# Residue replacements in a minibinder against malonate decarboxylase holo-ACP synthase

The target is malonate decarboxylase holo-ACP synthase from Actinomycetes.

Target sequence: MAGPAMTAVRPHDLVRLAAPEALLTGGAPGWVGDALARAPWVVVRRATATAGRLAVGVRGAGRHQRHAAEAPPAAVAGVVVPERLRSPPHHGPATGPVCRTRALAALHDLGPALDARKLVWGPVGSVGFELATGQPATGPDSDLDLIVRVLELPDPGWAADLLGGLTDAAARVDCLLETPAGAVALAELAGGPAQVVLRTADGPRLVTPAQVRAMCARRAGPVGG

Starting binder: MKKEEAEKYLKEIVEELKEDRKEQKKEGSEKPSLGNHVYNEEEYEKDLDMRVEFFFSKILELDEDSSDEELEEILNQIKQVKKAFIDF

Folding the sequences together gives this model.
């Protein structure tokens, strides 16, 4: 039986590898080894993997350095969820958070308001990766990518209200609503569209909000997939 | 014309996707990393073709009577599909 990490992981979770060399077989690009040596961390992909394996992605330093892979359960040493990554680090007493980039500053500035809304949320993308690994991953032009976990697709008015709270940030904010059926971009839903792009393990689908809600109702229960 | 704007945007996205793949190949990637379902060159090319066909079908829904909101919705749908394929 695979460990708890195999049944609990969700897209955007960060996985620390005990045996990163497991991903270097089969002709992986040379940069993959370098990336894993600096930070033995991968991102859980929204994908169907071979039975018993995790669909993961290796991030390199460059924008084009993205390598899709599958990790065996034995290679997993730990999992960090985005919800645990909501604050930049601090240096010493009497100093504020270290906000190396505008995206990190945006996280710091928005966090209290998001917490006050009682949302289950966290940073993903380059911000989440940098916070989990300690390796610089954000740059001057990085977005702040967020997820917000919801039990069902909210109405467009709720989405517009939340979006309005995100528009004056130090960096551009992209927010995904993670539902039991998959993810929908906050800004897309806020516009009240006839259809939305639903991100699923089988790829993106163009569906109506009613279809998403029906899918969520069938999957009502613990998040997992 | 609104349709022409959408077609220009689609061409830019298609070129970006092709260029991203060329950069990945130059960096030694042996497996395509286009989205979460494509593991080889043949599947990548089929997936790219299906996405281009989807995008063109959405553009063909536009005409000179389409509202600015309809154009923006279609452009946003294309953008969200593009973002969904590389999401890590």
């Amino acid at each position: 039986m695979a460990g708890p990490a195999m049944t609990a992981v969700r897209p955007h979770d960060l996985v620390r590898l005990a045996a990163p060399e497991a991903l270097l077989t089969g002709g992986a690009p040379g940069w993959v080894g370098d990336a894993l040596a600096r930070a033995p961390w991968v991102v859980v992909r929204r994908a169907t993997a071979t039975a018993g394996r995790l669909a993961v992605g290796v991030r390199g330093a460059g924008r084009h350095q993205r390598h899709a892979a599958e990790a065996p359960p034995a290679a997993v040493a730990g999992v960090v969820v985005p919800e645990r990554l909501r604050s930049p680090p601090h240096h010493g007493p009497a100093t504020g958070p270290v906000c190396r980039t505008r995206a990190l500053a945006a996280l710091h500035d928005l966090g209290p308001a998001l917490d006050a809304r009682k949302l289950v949320w966290g940073p993903v993308g380059s911000v989440g990766f940098e916070l989990a690994t300690g390796q610089p991953a954000t740059g001057p032009d990085s977005d702040l990518d967020l997820i917000v976990r919801v039990l069902e697709l909210p109405d467009p008015g709720w989405a517009a209200d939340l979006l309005g709270g995100l528009t004056d940030a130090a960096a551009r904010v992209d927010c995904l609503l993670e539902t039991p059926a998959g993810a929908v971009a906050l800004a897309e839903l806020a516009g009240g569209p006839a259809q939305v792009v639903l991100r699923t393990a089988d790829g993106p689908r163009l569906v109506t909000p009613a279809q998403v809600r029906a899918m969520c109702a069938r999957r009502a229960g613990p998040v997992g997939g | 014309m609104k349709k022409e704007e959408a077609e220009k945007y689609l061409k830019e996205i298609v070129e970006e996707l092709k260029e991203d793949r060329k950069e990945q190949k130059k960096e030694g990637s042996e497996k395509p990393s286009l989205g979460n379902h494509v593991y080889n060159e043949e599947e990548y090319e089929k997936d790219l073709d299906m996405r281009v066909e989807f995008f063109f079908s959405k553009i063909l829904e536009l005409d000179e009577d389409s509202s600015d909101e309809e154009l923006e919705e279609i452009l946003n749908q294309i953008k969200q599909v593009k973002k969904a394929f590389i999401d890590f």

All structures and binding effects described here are computed predictions, not measurements.

## 1. D20E, S29T and K58E

The replacements D20E, S29T and K58E are predicted to impair binding, so the starting design remains the baseline, the best design so far. There, binder D20 rests against target H64, while S29 and K58 graze target P29 and Q195. The variant cannot be placed reliably on the target, leaving the cause unresolved.

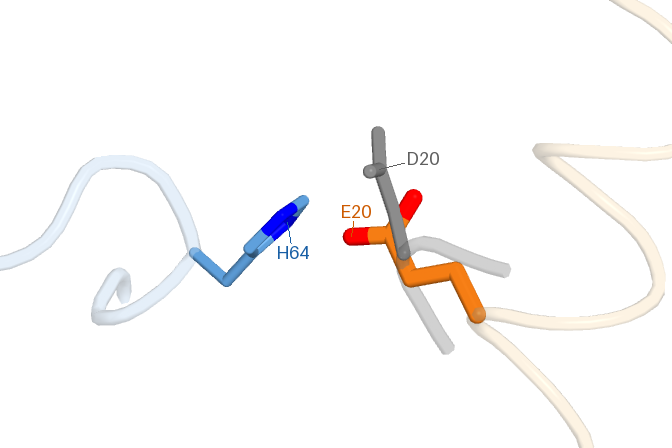
D20E beside target H64 in the baseline pose, with the old side chain gray, the new one orange and the target blue. Only one of the repeated predictions is pictured each time, with dashes for its possible hydrogen bonds; the text goes by what most predictions agree on, which may be fewer bonds.

## 2. G35W and N36Y

With G35W and N36Y, the modelled interaction gets weaker. In the baseline loop, G35 has no stable contact, but N36 lies against target R45 and R46 and hydrogen-bonds to R45 through its backbone. Two bulky rings may fit this loop poorly, although no dependable pose is available to confirm it.

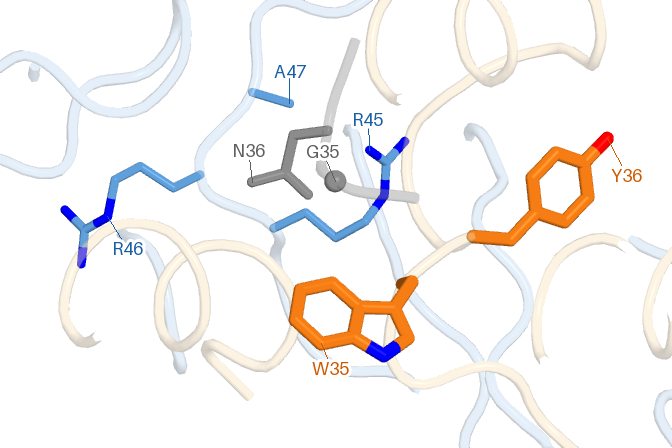
N36Y and G35W overlaid on the baseline pose, near target R45, R46 and A47.

## 3. S29T, E73N and D87P

Combining S29T, E73N and D87P impairs predicted binding. Baseline E73 touches target P193 and hydrogen-bonds to the A194 backbone, and binder D87 forms a salt bridge with target R199. Proline cannot supply that charge, a plausible cost, but the variant's placement is uncertain.

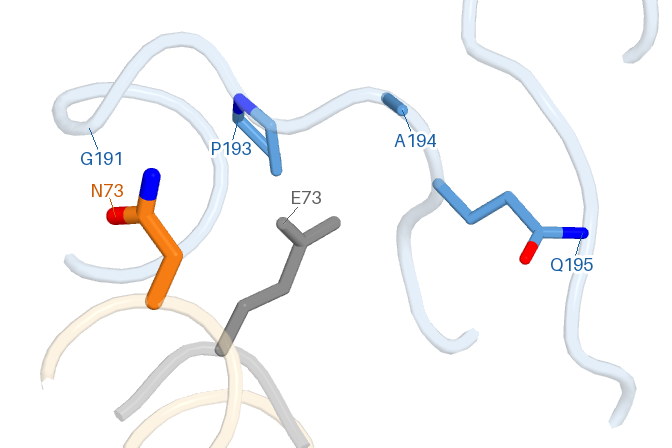
E73N with target G191, P193, A194 and Q195.

## 4. E30K and F85V

The modelled interaction gets much weaker with E30K and F85V. Binder E30 originally lies against target G27, and F85 against target P204. No trustworthy pose emerges, so the loss could reflect the charge reversal, the removal of a ring suited to covering proline, or both.

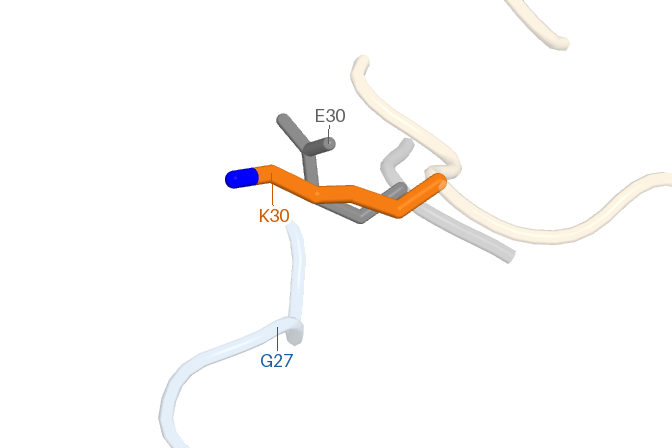
E30K beside target G27.

## 5. F54W, K58A and K83F

Together, F54W, K58A and K83F are predicted to impair binding. In the baseline, F54 meets target L206, K58 brushes target Q195 and K83 pairs with target D174. The variant enlarges one ring and removes two positive charges, but its pose is too uncertain to show which change matters.

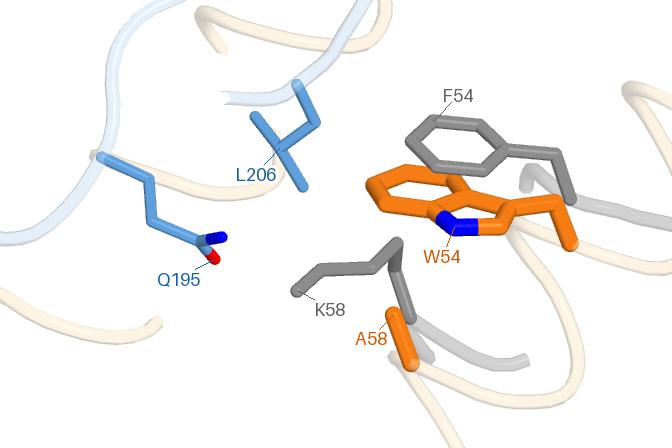
F54W and K58A in the baseline pose, with target Q195 and L206.

## 6. N36D and K83R

N36D with K83R weakens the modelled interaction. Both look reasonable by charge, since binder position 36 adjoins target R45 and R46, and position 83 faces target D174. The variant has no reliable placement, however, and the original contacts do not explain the loss.

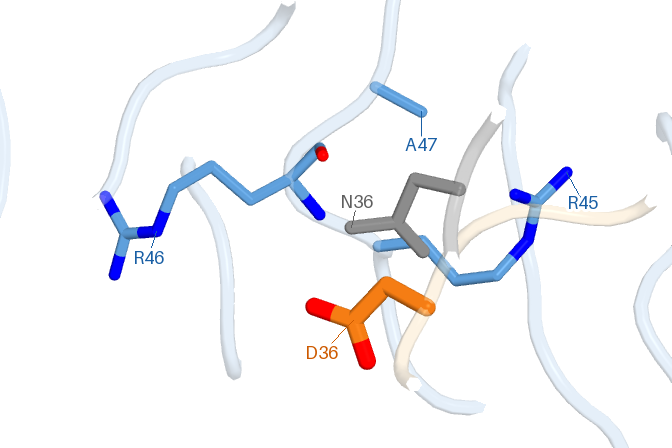
N36D superimposed on the baseline pose beside target R45, R46 and A47.

## 7. S29V, K83D and A84E

The set S29V, K83D and A84E is predicted to improve binding and becomes the baseline. Binder E84 gains a salt bridge with target R199, whereas D83 gives up its bridge and sits near the like charges of target D143 and D174. V29 makes only glancing contacts. The pose also shifts, bringing binder Q24 and E27 against target H64, so the new bridge and rearrangement may outweigh the repulsion.

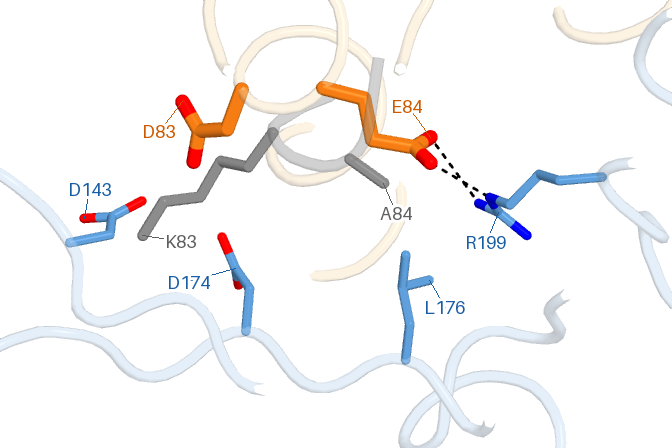
K83D and A84E with target D143, D174, L176 and R199, the old binder overlaid on the new pose.

## 8. N76D and F88N

Predicted binding is severely impaired by N76D and F88N. Baseline N76 hydrogen-bonds to target R172, and the terminal F88 nestles against target G57, R66 and H67. A small polar asparagine probably cannot fill the ring's place, though without a credible pose N76D may share the blame.

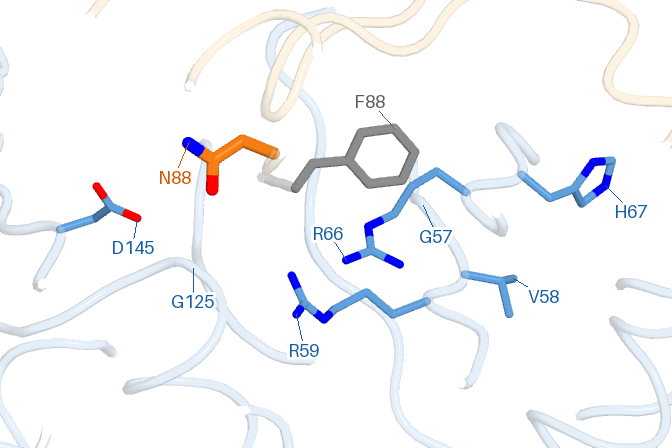
F88N in the baseline pose among target G57, V58, R59, R66 and H67.

## 9. Q24N, E27D and D47Y

Q24N, E27D and D47Y make the modelled interaction much weaker. The shorter N24 scarcely reaches target H64, and D27 loses the contacts with target W31, H64 and Q65. Y47 still touches target P204. As the pose shifts, binder D20 and E23 also leave H64, suggesting that helix 1 has loosened its hold.

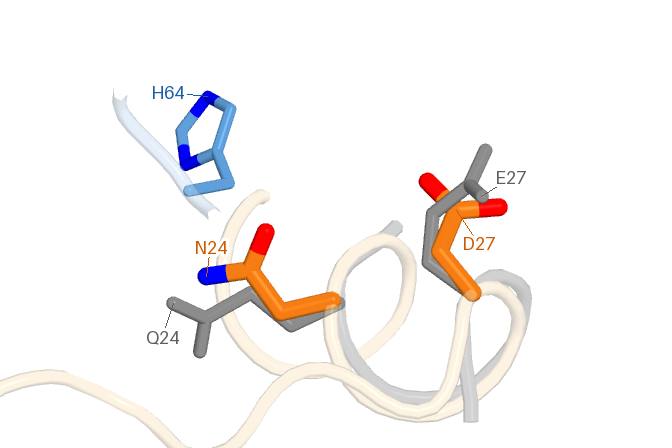
E27D and Q24N near target H64, with the old binder superimposed on the new pose.

## 10. R51I and F55Y

With R51I and F55Y, the modelled interaction gets stronger, and both are carried forward. On helix 2, R51 sits close to the similarly charged target R199, whereas I51 offers a nonpolar surface to target V197 and P204. Unlike F55, which has no stable contact, Y55 hydrogen-bonds to target E188 and touches V197. Relief of repulsion and the added hydroxyl could both contribute.

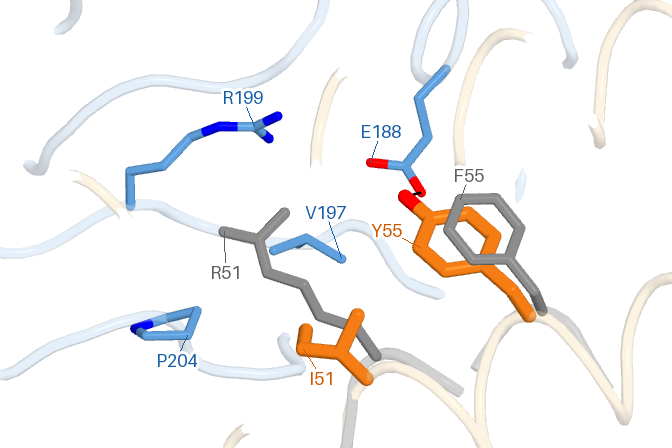
R51I and F55Y with target E188, V197, R199 and P204.

## 11. E16Q, K79R and E84A

E16Q, K79R and E84A improve predicted binding, giving a new baseline. Binder Q16 now reaches target R63. R79 remains near the positive target R172 but adds a salt bridge to D174. The restored A84 touches target R199 without the glutamate's bridge, which therefore seems dispensable in this combination.

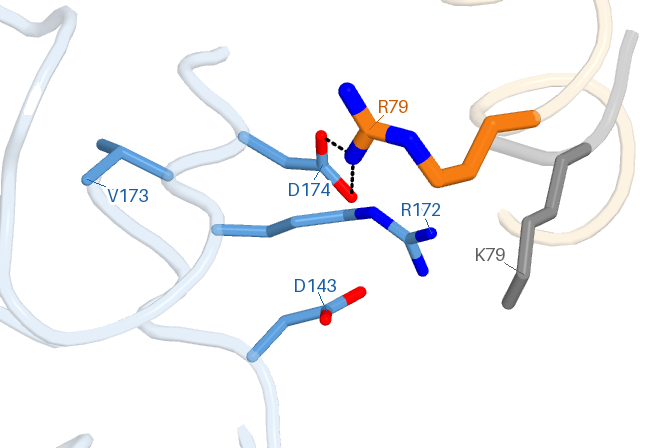
K79R among target D143, R172, V173 and D174.

## 12. V29S and D83K

Restoring two starting residues through V29S and D83K strengthens the modelled interaction, and both are kept. Binder position 29 trades contact with target P29 for a hydrogen bond to H67. Position 83 leaves a bridge with target R199 to pair with D143, D145 and D174. Lysine plausibly suits this acidic cluster, although its effect is not separated from the serine's.

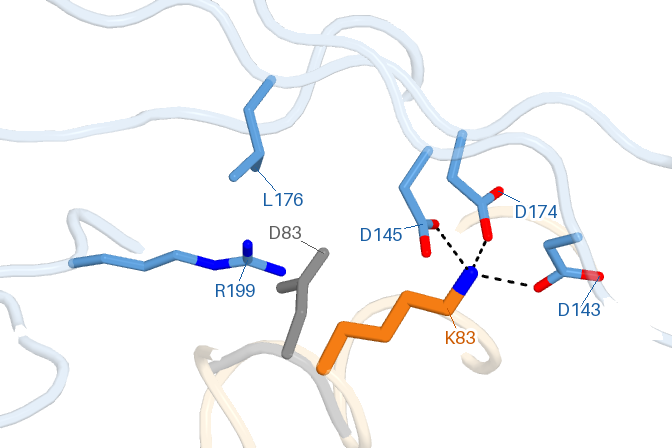
D83K with target D143, D145, D174, L176 and R199.

## 13. A84I, F85D and D87A

The variant carrying A84I, F85D and D87A is predicted to bind more weakly than the baseline. I84 still touches target R199, but D85 loses the contact with target P204. A87 meets target H12 in place of salt bridges to R46 and R199. Losing the ring, the bridges or both probably accounts for the decline.

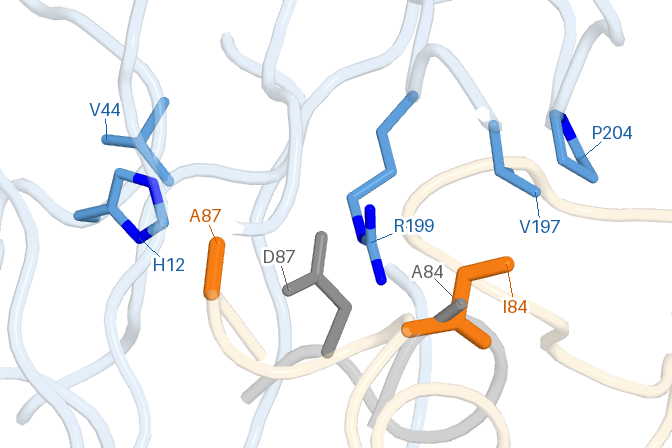
D87A and A84I near target H12, V44, V197, R199 and P204, with the old binder placed on the new pose.

## 14. E27D, F54H and D87P

E27D, F54H and D87P are expected to impair binding. Here D27 keeps contact with target W31 and H64 but loses the hydrogen bond to W31. H54 exchanges contact with target V197 for a hydrogen bond to E188. P87 forfeits the bridges to target R46 and R199, again suggesting a role for the aspartate without isolating it.

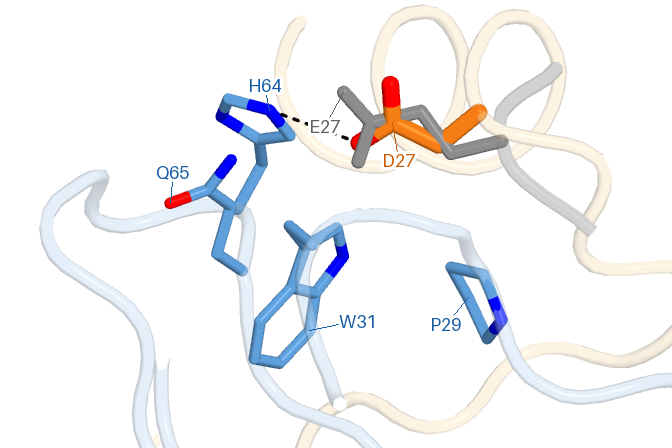
E27D beside target P29, W31, H64 and Q65.

## 15. E19D, A84D and I86Y

The modelled interaction gets weaker with E19D, A84D and I86Y. Binder position 19 stays out of stable contact, D84 gains a bridge to target R199, and Y86 meets target R63. These local gains do not explain the result. The cost may lie elsewhere, as binder G35 and N36 lose hydrogen bonds to target R45, A201 and D202.

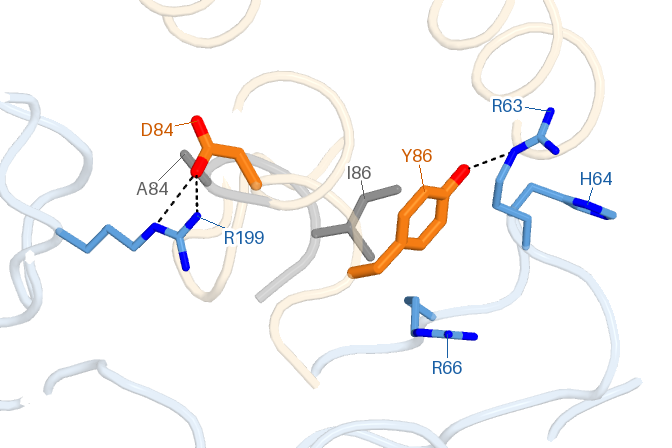
A84D and I86Y with target R63, H64, R66 and R199.

## 16. Q16M, Q80I and D87E

Introducing Q16M, Q80I and D87E impairs predicted binding. M16 loses a marginal contact with target R63. Binder Q80 hydrogen-bonds to target D174 and, through its backbone, to R199, whereas I80 only skims them. E87 keeps its charge but leaves target R46 and R199 for the vicinity of acidic D145, so side-chain length may matter too.

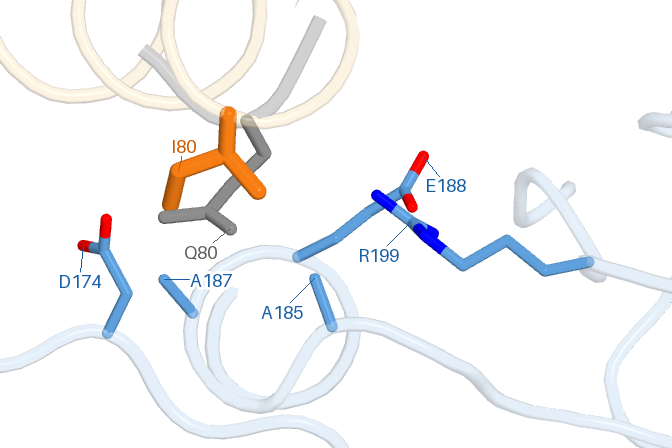
Q80I among target D174, A185, A187, E188 and R199.

## The best design and the target's preferences

Variant 12 is the best overall, with predicted binding far better than that of the start.

Final sequence: MKKEEAEKYLKEIVEQLKEDRKEQKKEGSEKPSLGNHVYNEEEYEKDLDMIVEFYFSKILELDEDSSDEELEEILNQIRQVKKAFIDF

It differs from the start by E16Q, R51I, F55Y and K79R, since positions 29, 83 and 84 have regained their original residues.

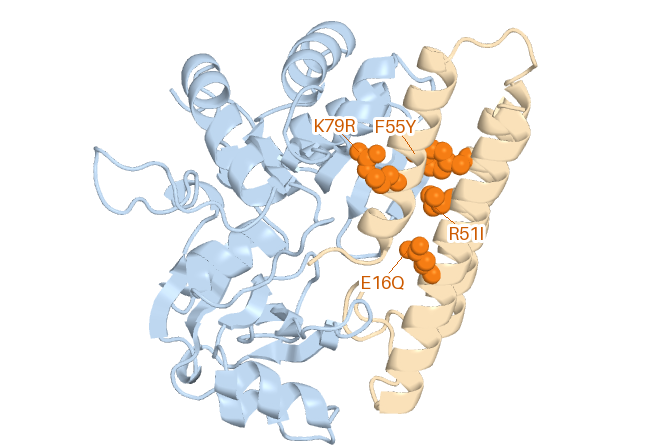
The final complex, with the target pale blue, the binder pale orange and side chains that differ from the start as orange spheres.

On helix 3 and the tail, the predictions favor complementary charges: binder R79 and K83 toward the target's acidic patch around D143 and D174, and D87 toward target R46 and R199. They also favor a polar Q80 beside target D174, and aromatic rings at 85 and 88, against target P204 and the site around G57 and R66. Alanine suffices at 84, where an acidic residue accompanies both a gain and a loss.

On helix 2, the favored residues are nonpolar I51 and F54 over the target surface around V197 and L206, with Y55 hydrogen-bonding to target E188. Helix 1 presents polar D20, Q24 and E27 to target R63, H64 and W31, while the following loop supplies hydrogen bonds from S29, G35 and N36.

The predictions disfavor variants that enlarge positions 35 and 36, shorten 24 and 27 together, remove the rings at 85 or 88, or replace D87, even with glutamate. Because every variant combines replacements, these preferences for single positions remain inferences.